Designing an antibody against a fish Kazal-type inhibitor

The target is serine peptidase inhibitor, Kazal type 4, from ray-finned fish (Actinopterygii): MSTGVLLFGLLLLLTSGAEGSYGSTRTPVCAELAEILACPMNLAPVCGSDGNTYANECLLCVERLRTKSEILITRDGGC

The starting binder is an antibody Fv: VH: QVQLQQSDAELVKPGASVKISCKASGYTFTSSSMHWAKQKPEQGLEWIGYIDPANGETKYNEKFKGKATLTADKSSSTAYMQLNSLTSEDSAVYFCKRLRGSHWGQGTTLTVSS VL: DIQMTQSPASLSVSVGETVTITCRASENVHYVLAWYQQKQGKSPQLLVYAADVLKDGVPSRFSGSGSGTQYSLKINSLQSEDFGSYYCQHTLDYPFTFGGGTRLEIK

The predicted pose of the binder on its target:
């Protein structure tokens, strides 16, 4: 089992055809972040439920870890 | 308990090659990439690169391309780093490090001396 | 490559004092930064990850802080076992560069 992609989980909610922000709200997959201590820099922005744009899901996960908040992804792409 | 056991210290002549081993136990070897770092006396740490033992994928710090070659043997749960064309600048302590959980091997001292 | 500039390079202090070590990144590392302690002749050990999250089992006198390009490790009320070297490292993008280190010595 490869660990190089620990940030993609089997719990991706693959809702084909989802539209708008309320149709794409999802829980980020963050379970392994504290154990891998790395966040590869790829530009795939997400909009957090806190109103902040994150450069990728991993950086949103870092914020969840640091603040112990339950930030969700309200849509793919920036806010 | 995660443990990374590295091979013994090496004393070698310039121009030789050496292969340092890092045997993993206490976890599924393929579940985390293995990273390597160099530390010269009285100097800081330098990141060399990693190998993903699941698929053999490697990434190297540009400074170490051509100097270091990283491999992994799934059957023995052992990662290896080969260093080629040794010079005195290669004298250092070398560490393996499991990325997940940030566990370090005990270090392998390499001394390159004529 | 993201360069990590760590200061001071060395520090001579007494047990009971408070120490702050700083690390500046050449680019924003987005809190993806760790602090390590290395005692003489030993491997580095993780103290703090994600800039300010303390690893389980690390004494609470250690704390991390910072954002963007500026990060710090603070050690309150130094104990004799805290002397050694300290390193920051970012793990945002390859290569995963380290700061130059801080040698913490007993006065």
């Amino acid at each position: 089992m490869s660990t190089g992609v620990l940030l993609f989980g089997l719990l991706l909610l693959l809702t084909s055809g989802a539209e708008g922000s309320y149709g794409s709200t999802r829980t980020p997959v963050c379970a392994e972040l504290a154990e891998i201590l790395a966040c590869p820099m790829n530009l795939a922005p997400v909009c957090g439920s806190d109103g902040n744009t994150y450069a990728n899901e991993c950086l949103l996960c870092v914020e969840r870890l640091r603040t112990k908040s339950e930030i969700l992804i309200t849509r793919d792409g920036g806010c | 308990q995660v443990q990374l056991q590295q091979s013994d210290a090496e004393l070698v002549k310039p121009g030789a090659s050496v292969k340092i081993s890092c045997k993993a136990s206490g976890y599924t070897f393929t579940s985390s990439s293995m990273h390597w770092a160099k530390q010269k006396p009285e100097q800081g740490l330098e990141w060399i690169g990693y190998i993903d033992p699941a698929n053999g994928e490697t990434k190297y710090n540009e400074k170490f391309k051509g100097k270091a070659t990283l491999t992994a043997d799934k059957s023995s749960s052992t990662a290896y780093m080969q260093l080629n064309s040794l010079t005195s600048e290669d004298s250092a302590v070398y560490f393996c490090k499991r990325l997940r959980g940030s566990h370090w091997g005990q270090g392998t001292t390499l001394t390159v001396s004529s | 490559d993201i360069q990590m500039t760590q200061s001071p390079a060395s520090l001579s202090v007494s047990v009971g004092e408070t120490v702050t070590i700083t690390c500046r990144a050449s680019e924003n590392v987005h809190y993806v930064l760790a602090w390590y302690q290395q005692k003489q002749g030993k491997s580095p050990q993780l103290l703090v990850y994600a800039a300010d999250v303390l690893k389980d089992g690390v004494p609470s006198r250690f704390s991390g802080s910072g954002s963007g390009t500026q990060y710090s490790l603070k050690i309150n009320s130094l104990q004799s076992e805290d002397f050694g070297s300290y390193y920051c490292q970012h793990t945002l993008d390859y290569p995963f560069t380290f700061g130059g280190g801080t040698r913490l010595e007993i006065k």

The site comprises the target's loop from Leu37 to Met41 and two helical patches: Glu32, Glu35 and Ile36, met by the heavy chain, and Leu59, Val62, Leu65 and Arg66, met by the light chain. Antibody residues are marked heavy or light, and unmarked residues are the target's. Numbering is sequential along each chain.

All structures and effects on binding described here come from computational prediction, not from experiment. Each design is made from and compared with the current lead, initially the starting antibody, and its mutations carry forward only if it takes the lead.

1. Problem: What does heavy Ala54Ser + heavy Gly101His + light Tyr31His + light Phe96Trp do? Solution: It is predicted to strengthen binding and becomes the current lead. In CDR-H3, heavy His101 keeps glycine's backbone hydrogen bond to Glu35 and adds packing against it. In CDR-L1, light His31 lies against Arg66 as tyrosine does, but adds a hydrogen bond. Light Trp96 preserves the Ala38 contact, and heavy position 54 stays outside the interface. A backbone bond from light Asp93 to Cys39 appears, while one from light Leu92 to Met41 goes. The added contacts may explain the gain, but no single mutation can be credited.

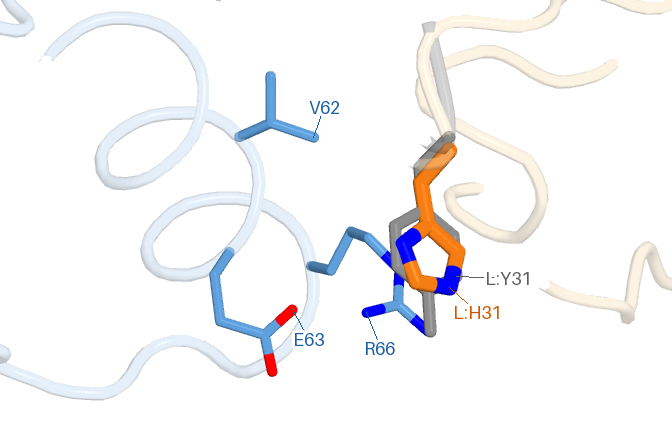
Light Tyr31His near Val62, Glu63 and Arg66, with the old side chain gray, the new one orange and target residues blue. Each close-up shows one of several predicted models, with close polar atoms joined by dashes; the text counts only contacts that most of the models share.

2. Problem: How does heavy Leu99Phe + heavy Arg100Phe + light Val53Thr + light Asp93Ala fare? Solution: It is far inferior by the score. In the current lead, these positions meet Ile36, the two glutamates, Arg66 and the loop, respectively. Phenylalanine cannot reproduce the salt bridges from heavy Arg100 to Glu32 and Glu35, but the new complex is too uncertain to show what causes the drop.

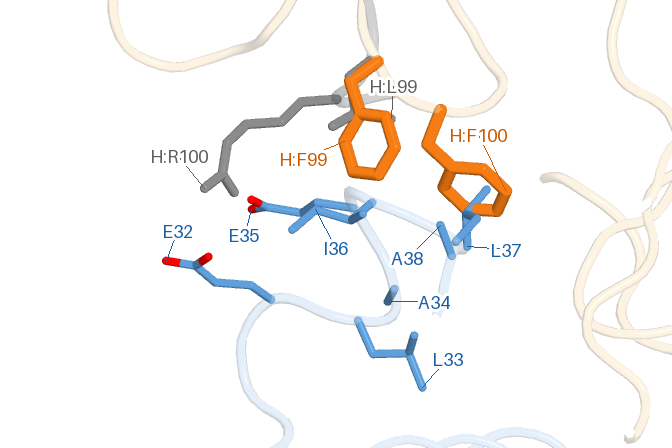
Heavy Arg100Phe + heavy Leu99Phe, overlaid on the earlier pose beside Glu32 through Ala38.

3. Problem: What follows from light Asp93Gly alone, in CDR-L3? Solution: The design is predicted to bind more tightly and takes the lead. Glycine keeps the backbone hydrogen bond to Cys39 while giving up aspartate's contact with Met41. Light His30 also leaves Met41, and light Ala50 reaches Arg66. Glycine's flexibility may let the two backbones pair with less strain.

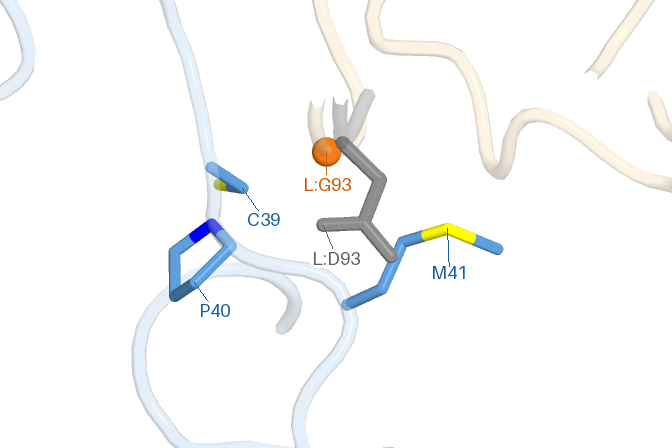
Light Asp93Gly beside Cys39, Pro40 and Met41.

4. Problem: What about light Val32Ile + light Tyr49Glu + light Thr91Ala + light Gly93Pro? Solution: This set is predicted to weaken binding greatly. No reliable arrangement emerges, so the reasons are conjecture. Glutamate puts a charge where tyrosine meets nonpolar Leu37 and Leu65, alanine lacks the hydroxyl that bonds to Leu37's backbone, and proline constrains a backbone that pairs with Cys39.

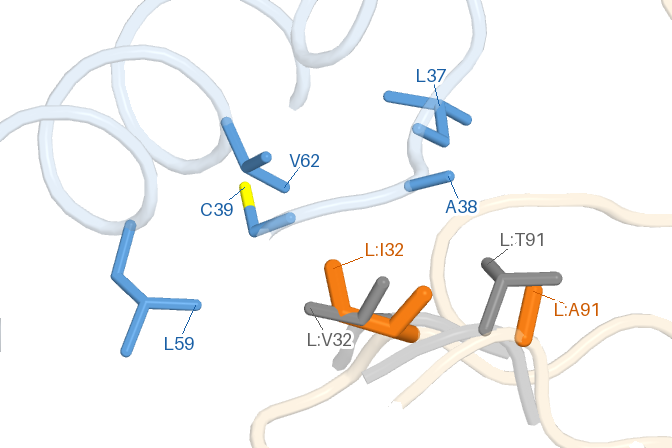
Light Val32Ile + light Thr91Ala near Leu37, Ala38 and Cys39.

5. Problem: What is the effect of light Asp52Tyr, in CDR-L2? Solution: The antibody is predicted to bind much more weakly. Aspartate forms a salt bridge with Arg66, whereas tyrosine only rests against it. Light Ala50 and light Val53 lose their Arg66 contacts too, suggesting that the negative charge holds the arginine in place for its neighbours.

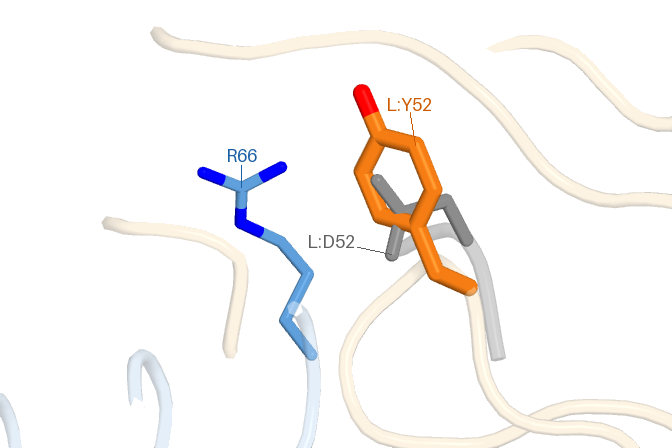
Light Asp52Tyr beside Arg66.

6. Problem: How does heavy Leu99Phe + heavy His101Asn compare? Solution: By the score, it is inferior. Phenylalanine trades leucine's contact with Ile36 for Leu37 and Ala38. Asparagine still touches Glu35 but lacks the backbone hydrogen bond. The larger ring may displace CDR-H3, though either mutation could be responsible.

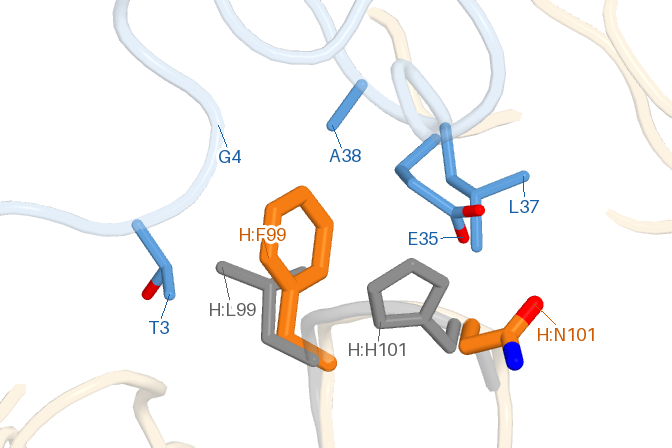
Heavy Leu99Phe + heavy His101Asn near Glu35, Leu37 and Ala38, with the old binder overlaid on the new pose.

7. Problem: What comes of heavy Leu99Trp + light His30Phe + light His31Tyr + light Tyr49Met? Solution: Together they are predicted to weaken binding. Tryptophan loses leucine's hold on Ile36, methionine loses tyrosine's on Leu37 and Leu65, and the backbone bond from heavy His101 to Glu35 disappears. The new CDR-L1 rings still meet Leu59 and Arg66, so the other two mutations seem likelier causes.

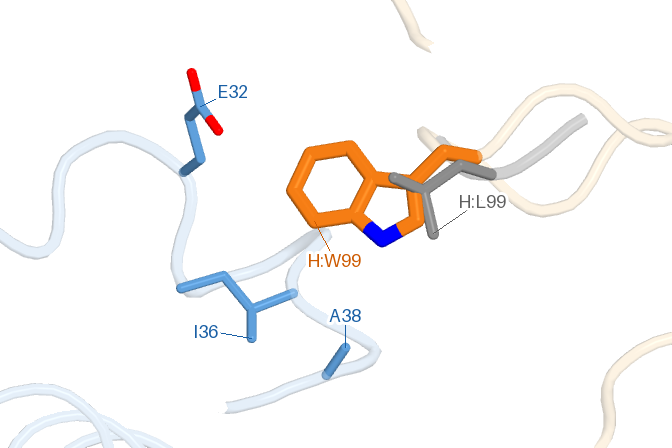
Heavy Leu99Trp near Glu32, Ile36 and Ala38.

8. Problem: What does heavy Ser54Lys do? Solution: Predicted binding is essentially unchanged, and the current lead stays. Neither residue at this CDR-H2 position makes lasting contact with the target, so the added charge presumably finds no partner.

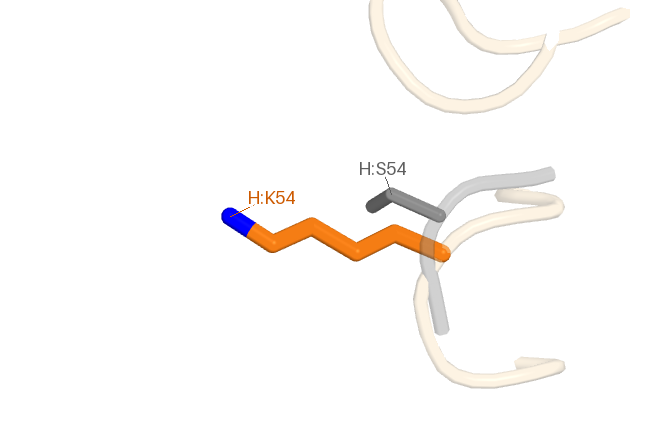
Heavy Ser54Lys, with no target residue near enough to draw.

9. Problem: How does heavy Ser33Thr + heavy His101Lys + light His31Tyr + light Gly93Asp fare? Solution: It is predicted to bind far more weakly. Lysine keeps the Glu35 contacts, tyrosine stays against Arg66, and heavy position 33 remains off the target. Light Asp93 touches Met41 but loses the Cys39 backbone bond, and light Leu92 also leaves Cys39. A loosened CDR-L3 may contribute, although aspartate does make that bond in design 1.

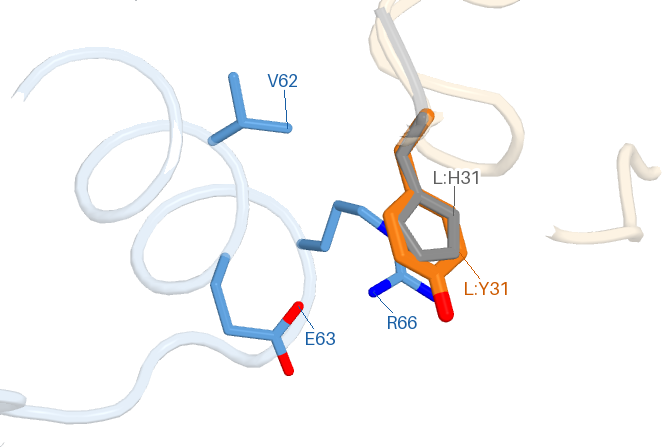
Light His31Tyr near Val62, Glu63 and Arg66.

10. Problem: What happens with heavy Arg100Lys? Solution: The design is about equal by the score and is not adopted. Lysine keeps the packing against Glu35 but forms neither of arginine's salt bridges to Glu32 and Glu35. Those bridges may add little, or a nearby positive charge may suffice.

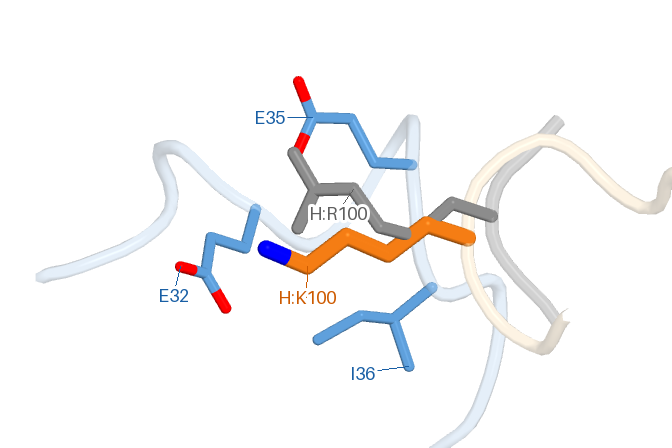
Heavy Arg100Lys beside Glu32, Glu35 and Ile36.

11. Problem: What about heavy Arg100Leu + heavy His101Arg? Solution: The pair is predicted to weaken binding. Leucine forms no salt bridges and only grazes Glu32, while the new arginine brushes Glu35 and Leu37 without the backbone bond. Heavy Leu99 also loses Ile36. Moving the positive charge one position along apparently fails to keep CDR-H3 seated.

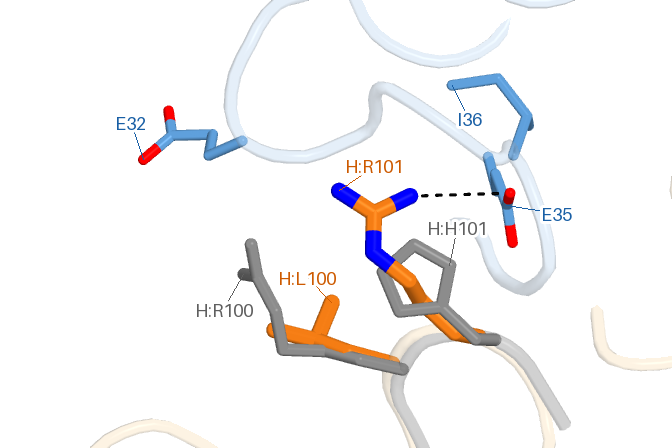
Heavy Arg100Leu + heavy His101Arg beside Glu32, Glu35 and Ile36.

12. Problem: What follows from light His30Trp + light Val32Phe + light Ala50Gln + light Asp52Glu? Solution: The result is greatly inferior by the score, and the antibody cannot be placed with confidence. All four side chains grow where the current lead already meets Leu59, Ala38, Cys39 and Arg66. Crowding is plausible, and glutamate's extra length might misalign the Arg66 salt bridge.

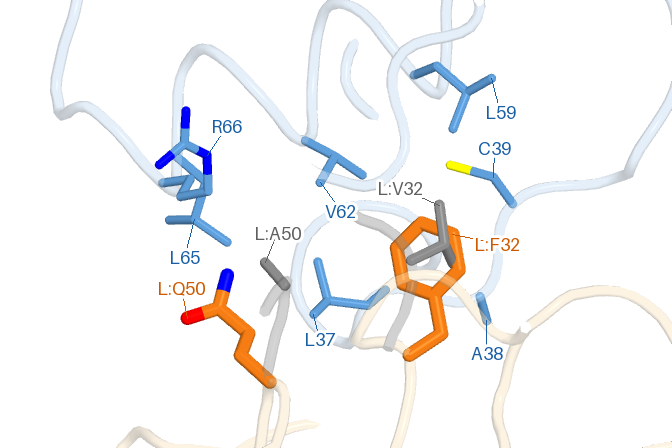
Light Val32Phe + light Ala50Gln near Ala38, Cys39, Val62 and Arg66.

13. Problem: How does heavy Leu99Val + light Val32Ser + light Thr91Ile + light Leu92Met compare? Solution: It is predicted to bind much more weakly, with no dependable structure to explain why. Isoleucine cannot supply threonine's side-chain hydrogen bond to Leu37, and serine offers Ala38 and Cys39 less nonpolar surface than valine. Either could loosen the grip on the target loop.

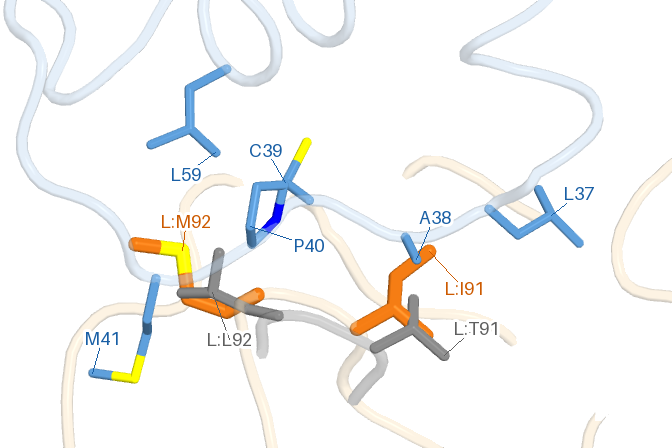
Light Thr91Ile + light Leu92Met along Leu37 through Met41.

14. Problem: What is the effect of light Leu92Val? Solution: This mutation is predicted to weaken binding. Leucine spans Cys39 and Met41, whereas the shorter valine reaches only Met41. A new hydrogen bond from the backbone of light Ala50 to Arg66 apparently does not compensate.

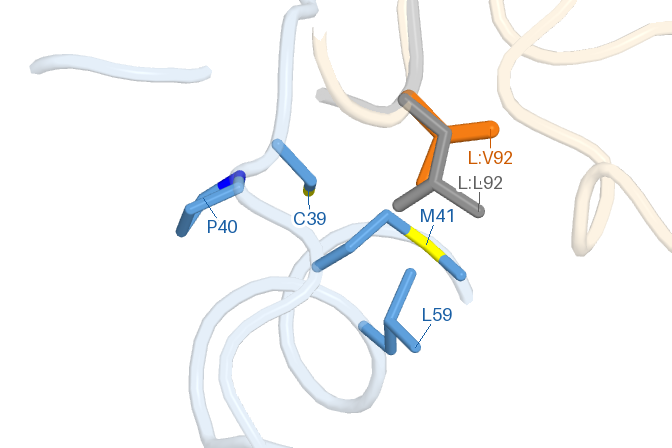
Light Leu92Val near Cys39, Pro40, Met41 and Leu59.

15. Problem: What comes of heavy Leu99Tyr + light Leu92Ala? Solution: The design is inferior by the score. Tyrosine keeps the Ile36 contact, but alanine, like valine, misses Cys39. Heavy His101 loses its backbone bond to Glu35, and light Ala50 leaves Arg66. This fits a need for reach at light position 92, though both mutations may matter.

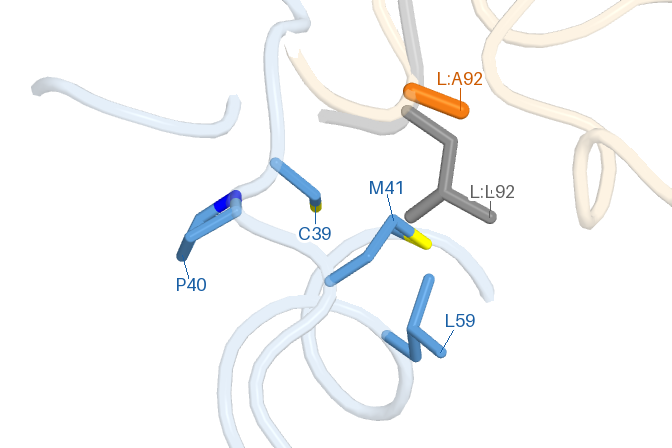
Light Leu92Ala near Cys39, Pro40, Met41 and Leu59.

16. Problem: What does light His31Ile + light Asp52Thr + light Thr91Ser + light Leu92Tyr do? Solution: The combination is predicted to weaken binding sharply. Serine preserves threonine's loop contacts, isoleucine adds Val62, and tyrosine leaves Cys39 to cover Pro40, Met41 and Leu59. Light Thr52, however, scarcely reaches Arg66, which also parts from light Ala50 and light Val53. The resemblance to design 5 points to the lost salt bridge as a likely cause.

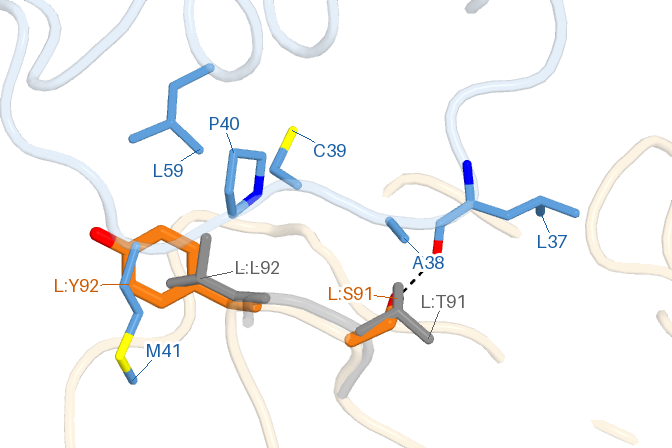
Light Leu92Tyr + light Thr91Ser near Leu37 through Met41 and Leu59.

17. Problem: What happens with light Leu92Asn? Solution: The antibody is predicted to bind more weakly. Asparagine only skims Cys39, Pro40, Met41 and Leu59, where leucine sits firmly against Cys39 and Met41. Since the two have similar shapes, nonpolar character seems to matter as well as length.

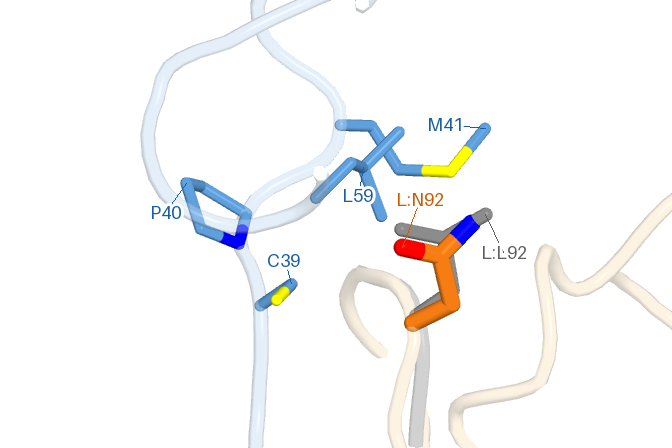
Light Leu92Asn near Cys39, Pro40, Met41 and Leu59.

18. Problem: How does light Tyr49Phe + light Ala50Thr fare? Solution: It is superior by the score and becomes the current lead. The framework phenylalanine retains Leu37 and Leu65, so that packing needs no hydroxyl. In CDR-L2, threonine keeps alanine's Arg66 contact and extends to Val62. Filling that space may explain the gain, but neither mutation is tested alone.

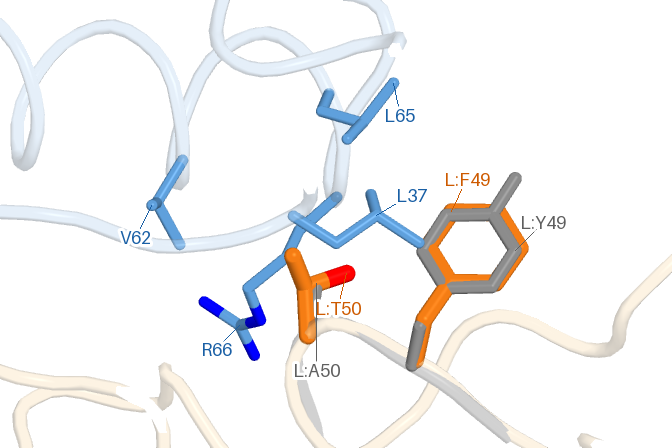
Light Ala50Thr + light Tyr49Phe near Leu37, Val62, Leu65 and Arg66.

Design 18 is the best overall and is predicted to bind far more tightly than the start, with a confidently modelled interface. It carries heavy Ala54Ser + heavy Gly101His + light Tyr31His + light Tyr49Phe + light Ala50Thr + light Asp93Gly + light Phe96Trp.

Its sequence is: VH: QVQLQQSDAELVKPGASVKISCKASGYTFTSSSMHWAKQKPEQGLEWIGYIDPSNGETKYNEKFKGKATLTADKSSSTAYMQLNSLTSEDSAVYFCKRLRHSHWGQGTTLTVSS VL: DIQMTQSPASLSVSVGETVTITCRASENVHHVLAWYQQKQGKSPQLLVFTADVLKDGVPSRFSGSGSGTQYSLKINSLQSEDFGSYYCQHTLGYPWTFGGGTRLEIK

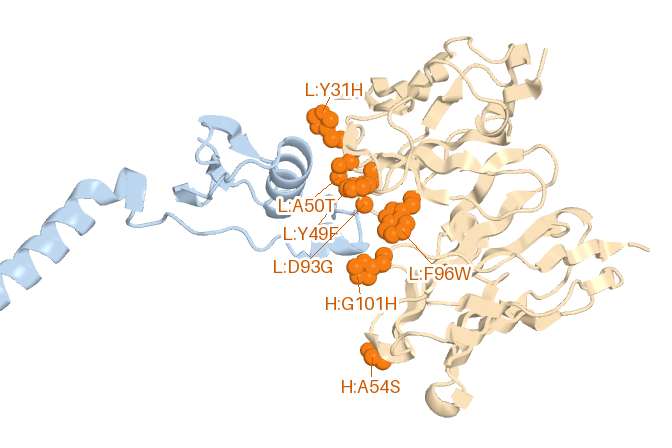
The final complex, with the target pale blue, the binder pale orange and side chains that differ from the start as orange spheres.

What does this target want from a binder? At Arg66, the predictions favor a salt bridge from light Asp52, surrounded by light His31, Thr50 and Val53. Nearby, they favor an aromatic ring at light position 49 against Leu37 and Leu65.

Along the target loop, they favor backbone pairing with Cys39 through light Thr91 and flexible light Gly93, with nonpolar light Leu92 spanning Cys39 and Met41. A hydroxyl at light position 91 and a compact valine at light position 32 also appear suitable, though that evidence comes only from combined mutations.

At the acidic patch, they favor heavy Leu99 against Ile36, arginine or lysine at heavy position 100, and the backbone bond from heavy His101 to Glu35.

The predictions argue most directly against losing the charge at light position 52 and against a shorter or polar residue at light position 92. More tentatively, they disfavor aromatic rings at heavy position 99 and enlarging several close-fitting light-chain residues at once.